A nanobody against a staphylococcal eL8/eL30/eS12/Gadd45 domain protein

The target was a ribosomal protein eL8/eL30/eS12/Gadd45 domain-containing protein from Staphylococcus.

Target sequence: MTKQQIFNFLGLAMRARKVKSGEAVLLTEIKKQQAKLVILASDASENSLKNIKNKCETYNVPFRIFGTRAELGQSLGKAERVNVGVTDIGFASKLVSMIDEYSKE

Starting nanobody, numbered sequentially along the chain: QVQLQESGGGLVQAGDSLRLSCAASGRTSSLDTMGWFRQAPGKEREFVAGIRLKSGRTHYADFVKGRFTISRDNVKNTVYLQMNSLKPEDTAVYYCAAQRGFGGTLQEPFVSYWGQGTQVTVSS

The predicted pose of the binder on its target:
Amino acid sequence: MTKQQIFNFLGLAMRARKVKSGEAVLLTEIKKQQAKLVILASDASENSLKNIKNKCETYNVPFRIFGTRAELGQSLGKAERVNVGVTDIGFASKLVSMIDEYSKE
Amino acid sequence: QVQLQESGGGLVQAGDSLRLSCAASGRTSSLDTMGWFRQAPGKEREFVAGIRLKSGRTHYADFVKGRFTISRDNVKNTVYLQMNSLKPEDTAVYYCAAQRGFGGTLQEPFVSYWGQGTQVTVSS
């Protein structure tokens, strides 16, 4: 499993309209249980990461730290993104599997 | 690699109690959440209980209704399911499950590792 394969799959989810980005939008999707997975950029500020991570924990939404802001933005055809929400359980569970395999030590 | 080994299943009568154990071995430091699913004959596997290993926060399926309690021993890398007031409807194979990273309430699509299962049979 390569990093690029994961970003390509995230791009597929975006084209299928199963991806949201932007902190305010994402916090709403987390609270509503519509976000099935949150991906946080590895180079986001500690305060930004803490805020989103705490909300995910409070509302029991899975999250992973994966990719830089530039890489996440590029995978979506957009400017830099600090956080990304996946709103479909099928895409979400596959992405978790791919990220976890990539991160295996 | 993480391996999960269940124990404590068996045949009991309605109203009895039973305690299941699940010992995790291997690269357990990556685990965030452990818990239990069950599968009765001819039914889909269903969530029973989960516990987040760091915080001890627990989650239960609605059918548990306070009869089951999940707990952990982080020194032994083991989780327990205390099952009280057992009913014939609780008859199933009980599977230990573990997730890498935060996965919320231990959802089946996000489970990373499964145990082999232990049979619990409750006679009337």
């Amino acid at each position: 499993m390569t990093k690029q394969q994961i970003f390509n799959f995230l791009g597929l989810a975006m084209r299928a309209r199963k991806v949201k980005s932007g902190e305010a939008v994402l916090l709403t999707e987390i609270k509503k249980q519509q976000a099935k997975l949150v991906i946080l950029a590895s180079d986001a500020s500690e305060n930004s990461l803490k805020n989103i991570k705490n909300k995910c924990e409070t509302y029991n939404v899975p999250f992973r730290i994966f990719g830089t802001r530039a890489e996440l933005g590029q995978s979506l055809g957009k400017a830099e993104r600090v956080n990304v929400g996946v709103t479909d359980i099928g895409f979400a569970s596959k992405l978790v599997s791919m990220i976890d395999e990539y991160s295996k030590e | 690699q993480v391996q999960l080994q269940e124990s404590g299943g068996g045949l009991v009568q309605a109203g009895d109690s039973l305690r299941l154990s699940c010992a995790a071995s291997g690269r357990t430091s990556s685990l965030d959440t452990m818990g239990w699913f069950r599968q009765a004959p001819g039914k889909e596997r269903e969530f029973v209980a989960g516990i987040r290993l760091k915080s001890g926060r627990t989650h239960y399926a609605d059918f548990v209704k306070g009869r089951f309690t999940i707990s952990r021993d982080n020194v032994k890398n083991t989780v327990y399911l205390q099952m009280n007031s057992l009913k014939p409807e609780d008859t199933a194979v009980y599977y230990c499950a573990a997730q890498r990273g935060f996965g919320g309430t231990l959802q089946e699509p996000f489970v990373s590792y499964w145990g082999q299962g232990t049979q619990v049979t409750v006679s009337s």

All structures, and every rise or fall in binding, were computed predictions that no measurement confirmed.

The first variant, Arg52→Asn/Pro109→Ser, gave a large predicted loss. The binder's Arg52, in CDR2, had grazed target Glu57, while Pro109, in CDR3, had brushed target Ile89 and Ser93. The variant could not be placed reliably, and neither change could be blamed alone.

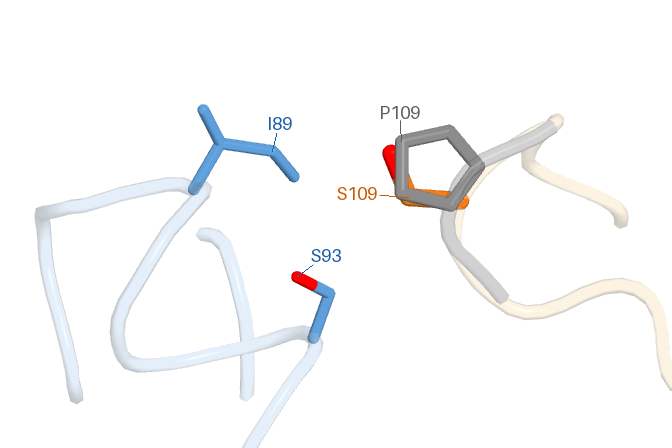
Pro109→Ser beside target Ile89 and Ser93, with the old side chain gray, the new one orange and target residues blue. Dashes in these pictures mark polar contacts in a single prediction; only those that persist from model to model count as bonds in the text.

Gly104→Ile, in CDR3, was strongly disfavored by the calculation. The glycine had only skimmed target Asn60, and with isoleucine no dependable complex emerged. Glycine permits backbone angles that branched residues resist, so the loop may have needed that freedom.

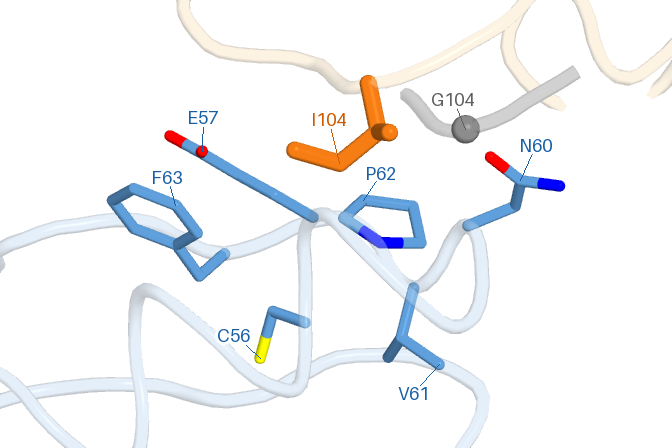
Gly104→Ile near target Glu57, Asn60 and Pro62.

With Gly101→Ile, also in CDR3, predicted affinity fell sharply. Light contact with target Arg64 gave way to an uncertain binding mode, suggesting little room for bulk here.

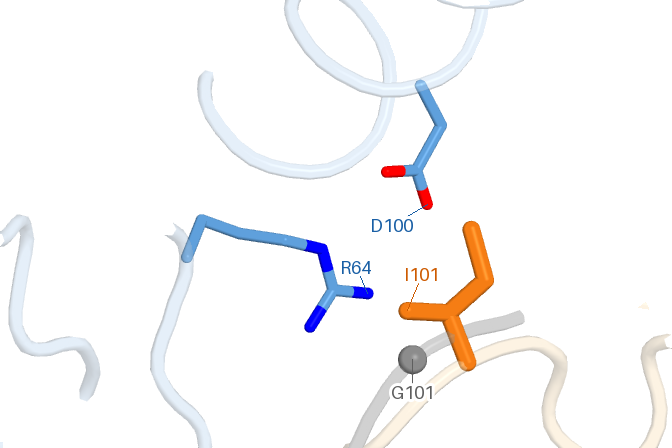
Gly101→Ile near target Arg64 and Asp100.

Gly103→Ser/Thr105→His produced a predicted gain and became the running best. In CDR3, Gly103 had hardly reached target Pro62, whereas serine rested against it and hydrogen-bonded to target Arg64. Histidine kept the threonine's contact with target Asn60 and added a hydrogen bond to it. Either new polar partnership, or both, could have helped.

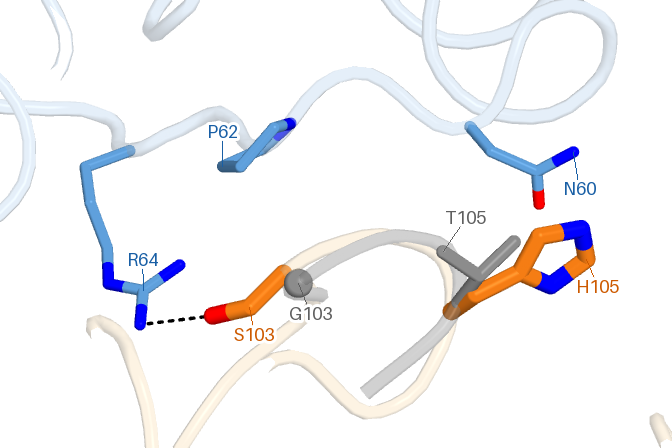
Gly103→Ser/Thr105→His with target Asn60, Pro62 and Arg64.

Arg100→Pro, in CDR3, badly underperformed that design in silico. Proline retained a backbone hydrogen bond to target Arg64 and contact with target Asp100, but lost the arginine's bond to the Asp100 backbone. The binder's Pro109 also slipped off target Ile89, hinting that the rigid new ring had distorted the loop.

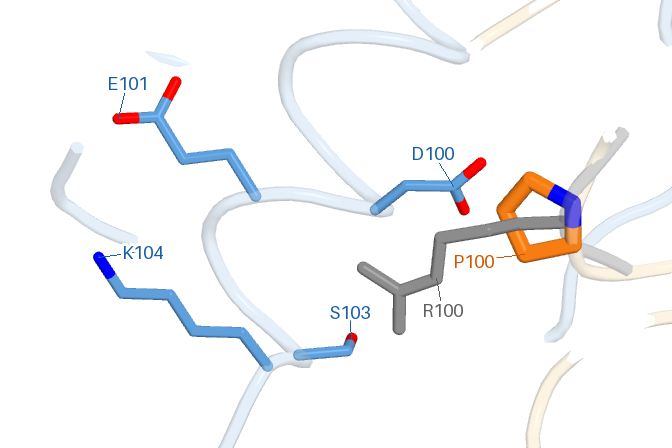
Arg100→Pro near target Asp100 and Lys104.

A large predicted loss followed Gly101→Ser/Phe102→Arg/Ser103→Asp, which had no credible placement. The binder's Phe102 had lain against target Cys56, Glu57, Asn60, Val61 and Phe63, while its backbone bonded to Phe63 and Arg64 on a target strand. Removing that ring, filling position 101 or replacing the serine that bonded to Arg64 could each have contributed.

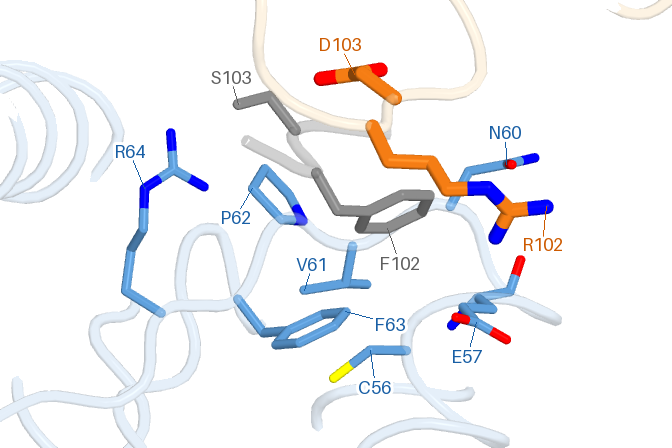
Phe102→Arg/Ser103→Asp near target Glu57, Phe63 and Arg64.

Ser103→Arg lowered predicted affinity. Arginine reached target Val96 and formed a salt bridge with target Asp100, and the binder's Arg52 gained one with target Glu57. However, the serine's hydrogen bond to target Arg64 was replaced by neighboring positive charges, and the binder's Arg100 lost its backbone bond to that residue. Repulsion and lost bonds apparently outweighed the salt bridges.

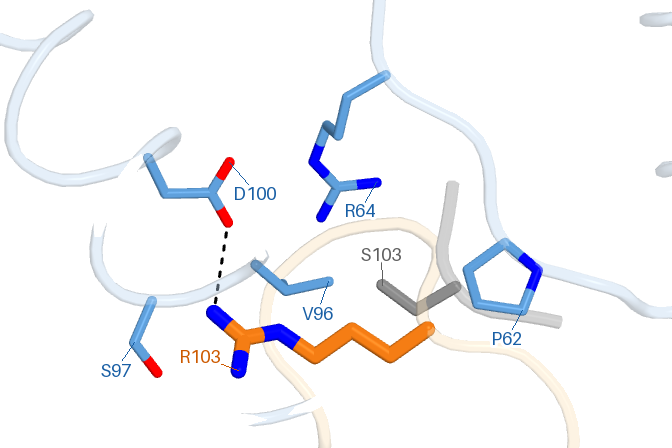
Ser103→Arg among target Arg64, Val96 and Asp100.

The calculation heavily disfavored Arg27→Asp/Gly101→Leu/Phe102→Leu and found no trustworthy arrangement. The binder's Arg27, in CDR1, had made only glancing contact with target Glu105. The variant put like charges there, added bulk beside target Arg64 and removed the ring at 102, leaving several possible causes.

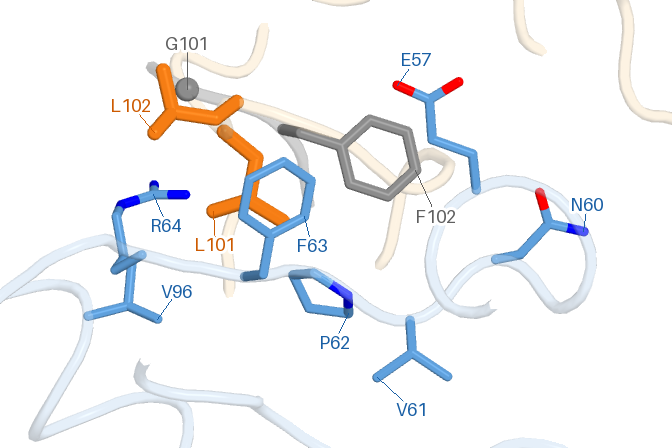
Gly101→Leu/Phe102→Leu near target Glu57, Phe63 and Arg64.

Phe102→Leu alone gave a predicted loss, though a smaller one. Leucine preserved the backbone bonds to target Phe63 and Arg64 and still touched Phe63, but no longer covered Cys56, Glu57, Asn60 or Val61. The binder's Ser103 also left target Pro62. Leucine seemed to surrender the ring's broad contact with nothing polar to offer in exchange.

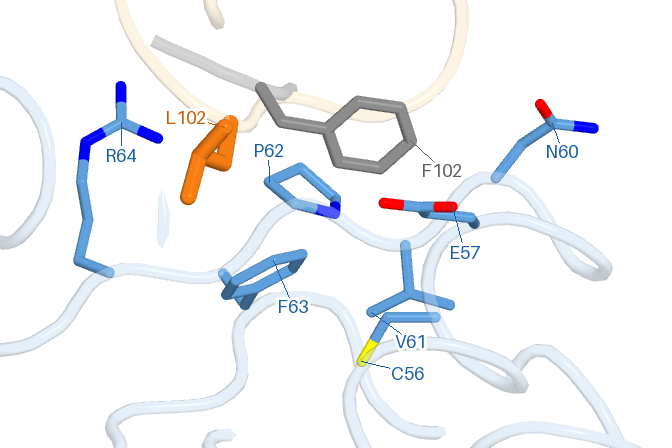
Phe102→Leu beside target Cys56, Glu57 and Phe63.

For His105→Thr/Phe110→Leu, predicted affinity dropped steeply, and the complex was too uncertain to interpret. The binder's His105 had bonded to target Asn60, and Phe110, in CDR3, had covered a largely nonpolar patch of target Pro62, Ile89, Ala92, Ser93 and Val96. Threonine had been tolerated in the starting design, which cast suspicion on leucine without isolating it.

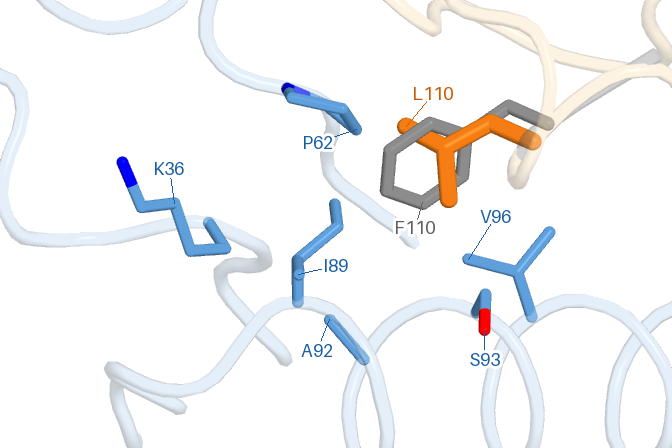
Phe110→Leu near target Pro62, Ile89 and Val96.

Phe110→Met underperformed the running best in silico. Methionine still met target Ala92, Ser93 and Val96 but missed Pro62 and Ile89. A slender, flexible chain probably could not span this patch as a flat ring did.

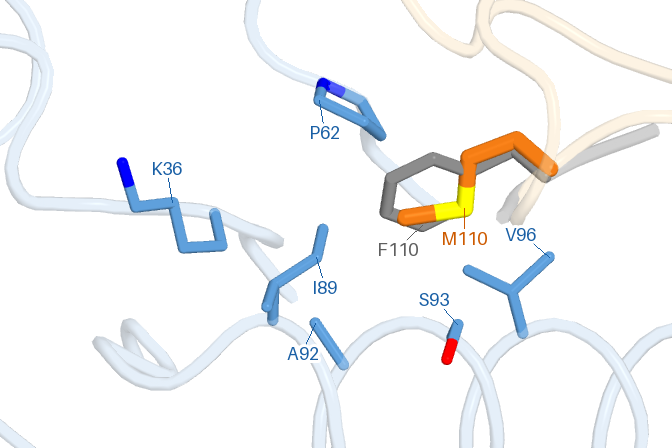
Phe110→Met near target Pro62, Ile89, Ala92 and Val96.

Arg100→His/Gly104→Phe/His105→Tyr brought a large predicted loss, with no convincing complex. It replaced binder residues that had bonded to target Asp100 and Asn60, and put a ring where glycine had skirted target Asn60, Val61 and Pro62. The last echoed the earlier isoleucine result, although the effects could not be separated.

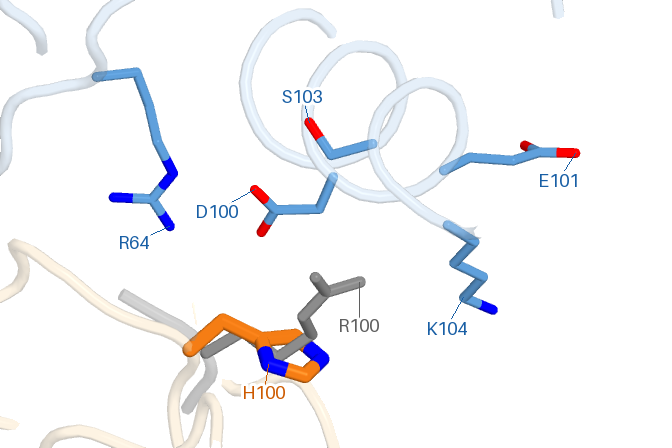
Arg100→His near target Arg64, Asp100 and Lys104.

Gly101→Arg/Phe102→Tyr/Gln107→Phe was strongly disfavored by the calculation, and its position on the target was unresolved. The binder's Gln107, in CDR3, had only brushed target Asn60 and Pro62, and tyrosine preserved a ring at 102. Bulk and positive charge at 101, beside target Arg64, offered a plausible but unproven explanation.

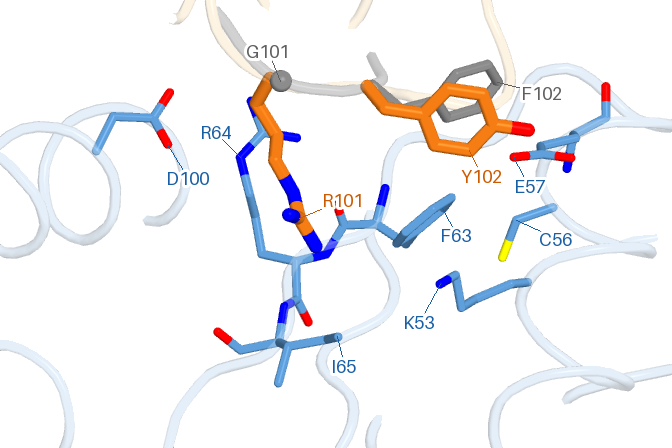
Gly101→Arg/Phe102→Tyr, laid onto the earlier design's pose, near target Glu57, Phe63 and Arg64.

Predicted affinity rose with Phe110→Tyr, which was carried forward as the running best. The ring kept its contacts with target Pro62, Ile89, Ala92, Ser93 and Val96, and tyrosine added a hydrogen bond to the backbone of target Lys36. Its hydroxyl apparently found a polar partner at the patch's edge without sacrificing packing.

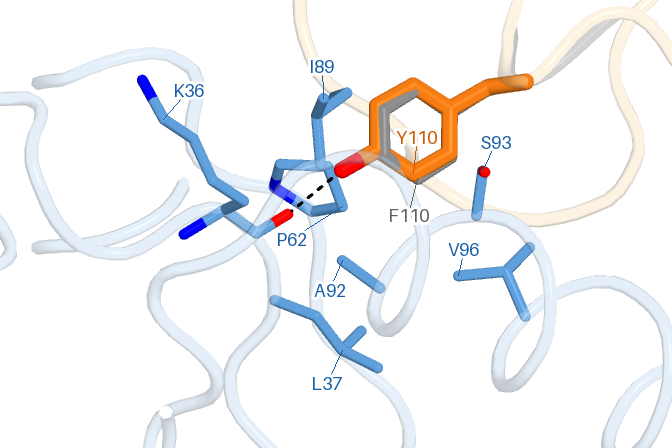
Phe110→Tyr with target Lys36, Pro62, Ile89 and Val96.

Arg57→Ile/Arg100→Leu/Phe102→His outperformed the tyrosine design in silico and became the running best. Binder position 57, in CDR2, had no stable target contact before or after. Leu100 still leaned on target Asp100 but lacked the arginine's hydrogen bonds. His102 covered less surface than phenylalanine, yet kept contact with target Phe63 and the backbone bonds to Phe63 and Arg64, and added a hydrogen bond to target Glu57.

Elsewhere in the binder, Ser103 lost touch with target Pro62, but Arg52 formed a salt bridge with target Glu57, the Gly101 backbone bonded to target Arg64, and Tyr113 bonded to target Lys104. The gain may have reflected this wider polar network, and no single change could be credited.

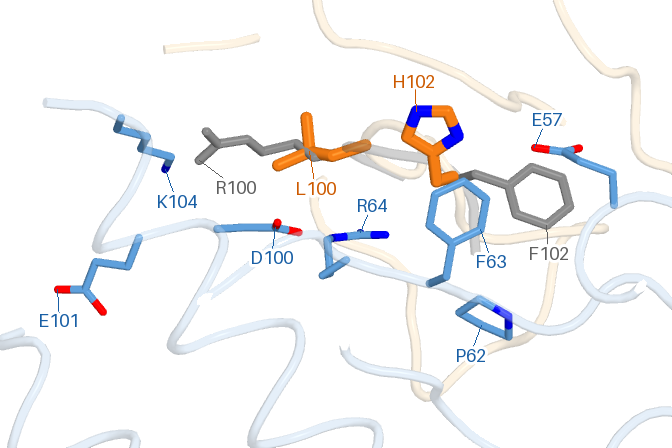
Arg100→Leu/Phe102→His with target Glu57, Phe63, Arg64 and Asp100.

Gly104→Pro registered a predicted loss. Where glycine had scarcely met target Asn60, proline nestled against Asn60, Val61 and Pro62. The binder's His102 gained a bond to the target Phe63 backbone, while the backbone bond to target Arg64 shifted from Gly101 to Leu100. The extra contact may have come at the price of a less comfortable loop shape.

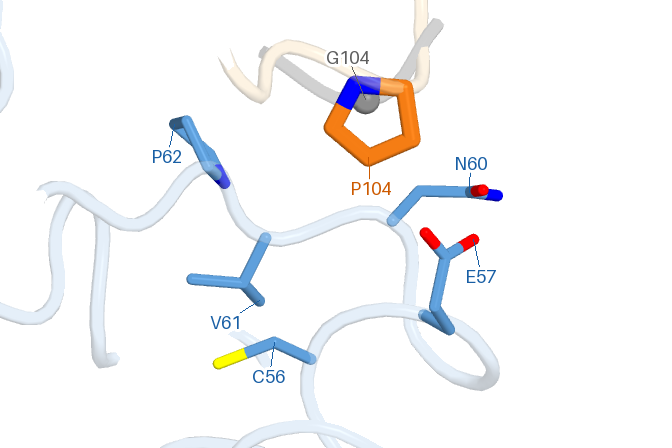
Gly104→Pro beside target Asn60, Val61 and Pro62.

Predicted affinity fell far with Arg52→His/Leu100→Tyr. Histidine lost the salt bridge to target Glu57 and found no lasting contact. Tyrosine touched target Lys104 as well as Asp100, and took over the backbone bond to target Arg64 from the binder's Gly101. The missing salt bridge was a likely cost, though the bulkier ring could also have mattered.

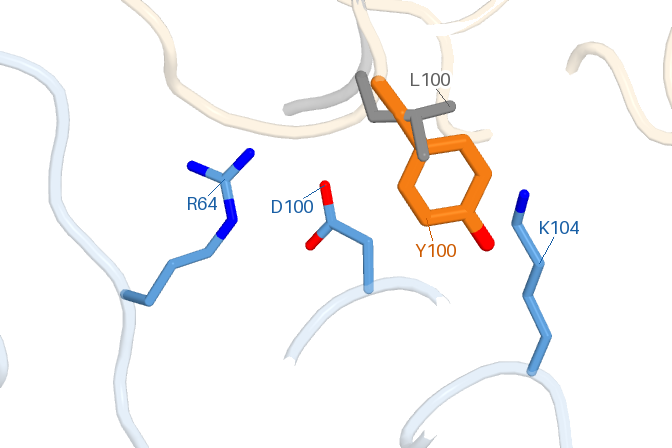
Leu100→Tyr near target Arg64, Asp100 and Lys104.

Arg52→Gln/Leu100→Val showed a large predicted loss and could not be positioned with confidence. Neutral glutamine could not reproduce the salt bridge to target Glu57, and valine shortened the side chain that had met target Asp100. Either might have been responsible.

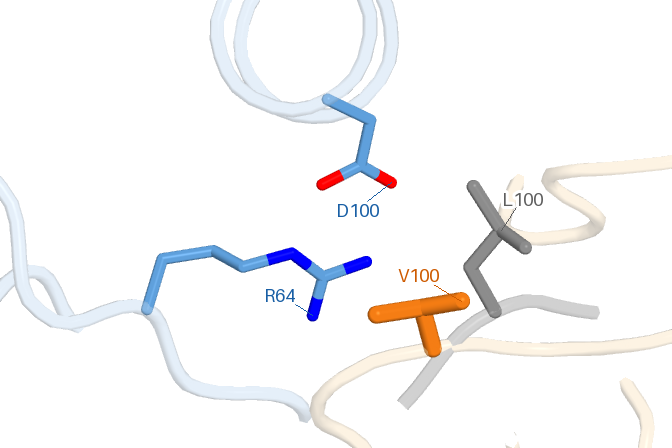
Leu100→Val near target Arg64 and Asp100.

Gly104→Leu fell well short of the running best in silico. Leucine turned glycine's faint touch on target Asn60 into packing against Asn60 and Glu57, and the binder's Gln107 gained a bond to the Asn60 backbone. The bond to target Arg64 again moved from Gly101 to Leu100. These contacts did not explain so large a loss, though loop strain would fit every replacement tried here.

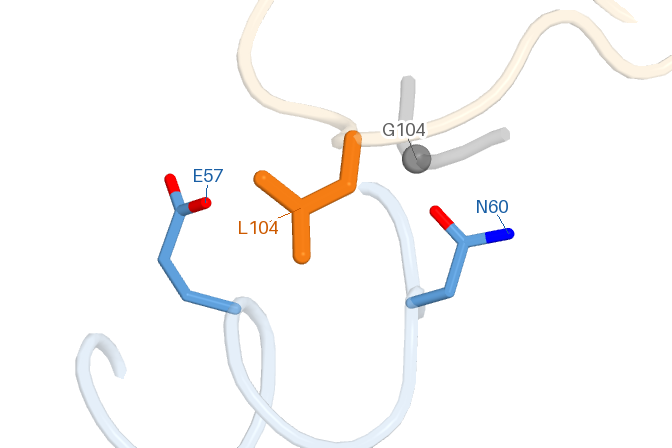
Gly104→Leu beside target Glu57 and Asn60.

The best design overall carried Arg57→Ile/Arg100→Leu/Phe102→His/Gly103→Ser/Thr105→His/Phe110→Tyr. It showed a large predicted gain over the start, with a confidently modelled interface.

Final sequence: QVQLQESGGGLVQAGDSLRLSCAASGRTSSLDTMGWFRQAPGKEREFVAGIRLKSGITHYADFVKGRFTISRDNVKNTVYLQMNSLKPEDTAVYYCAAQLGHSGHLQEPYVSYWGQGTQVTVSS

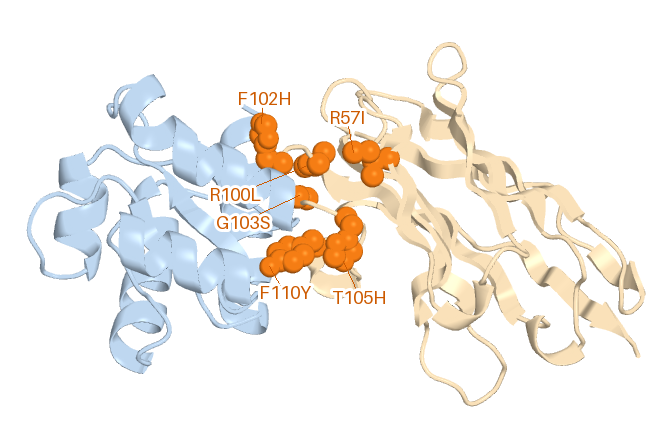
The whole final complex, with the target pale blue, the binder pale orange and side chains that differ from the start as orange spheres.

In the end, the predictions favored a CDR3 that ran along the target strand at Phe63 and Arg64, held by backbone bonds from binder positions 101 and 102. They favored an aromatic ring at 110 over the target's Pro62, Ile89 and Val96, preferably tyrosine to reach the Lys36 backbone. The best combination also had histidine at 102 and arginine at 52 facing target Glu57, a small polar serine at 103 bonding to target Arg64, and histidine at 105 against target Asn60. Binder Leu100, Pro109 and Tyr113 supplied further contacts with target Asp100, Ile89 and Lys104, respectively.

The calculations argued for keeping glycine at binder positions 101 and 104, and for retaining Arg52, although it was only ever replaced alongside other changes. They disfavored proline at 100, positive charge at 103 beside target Arg64, and nonaromatic replacements for the rings at 102 and 110. Across this surface, they rewarded well-placed polar partners and an accommodating loop more than added bulk.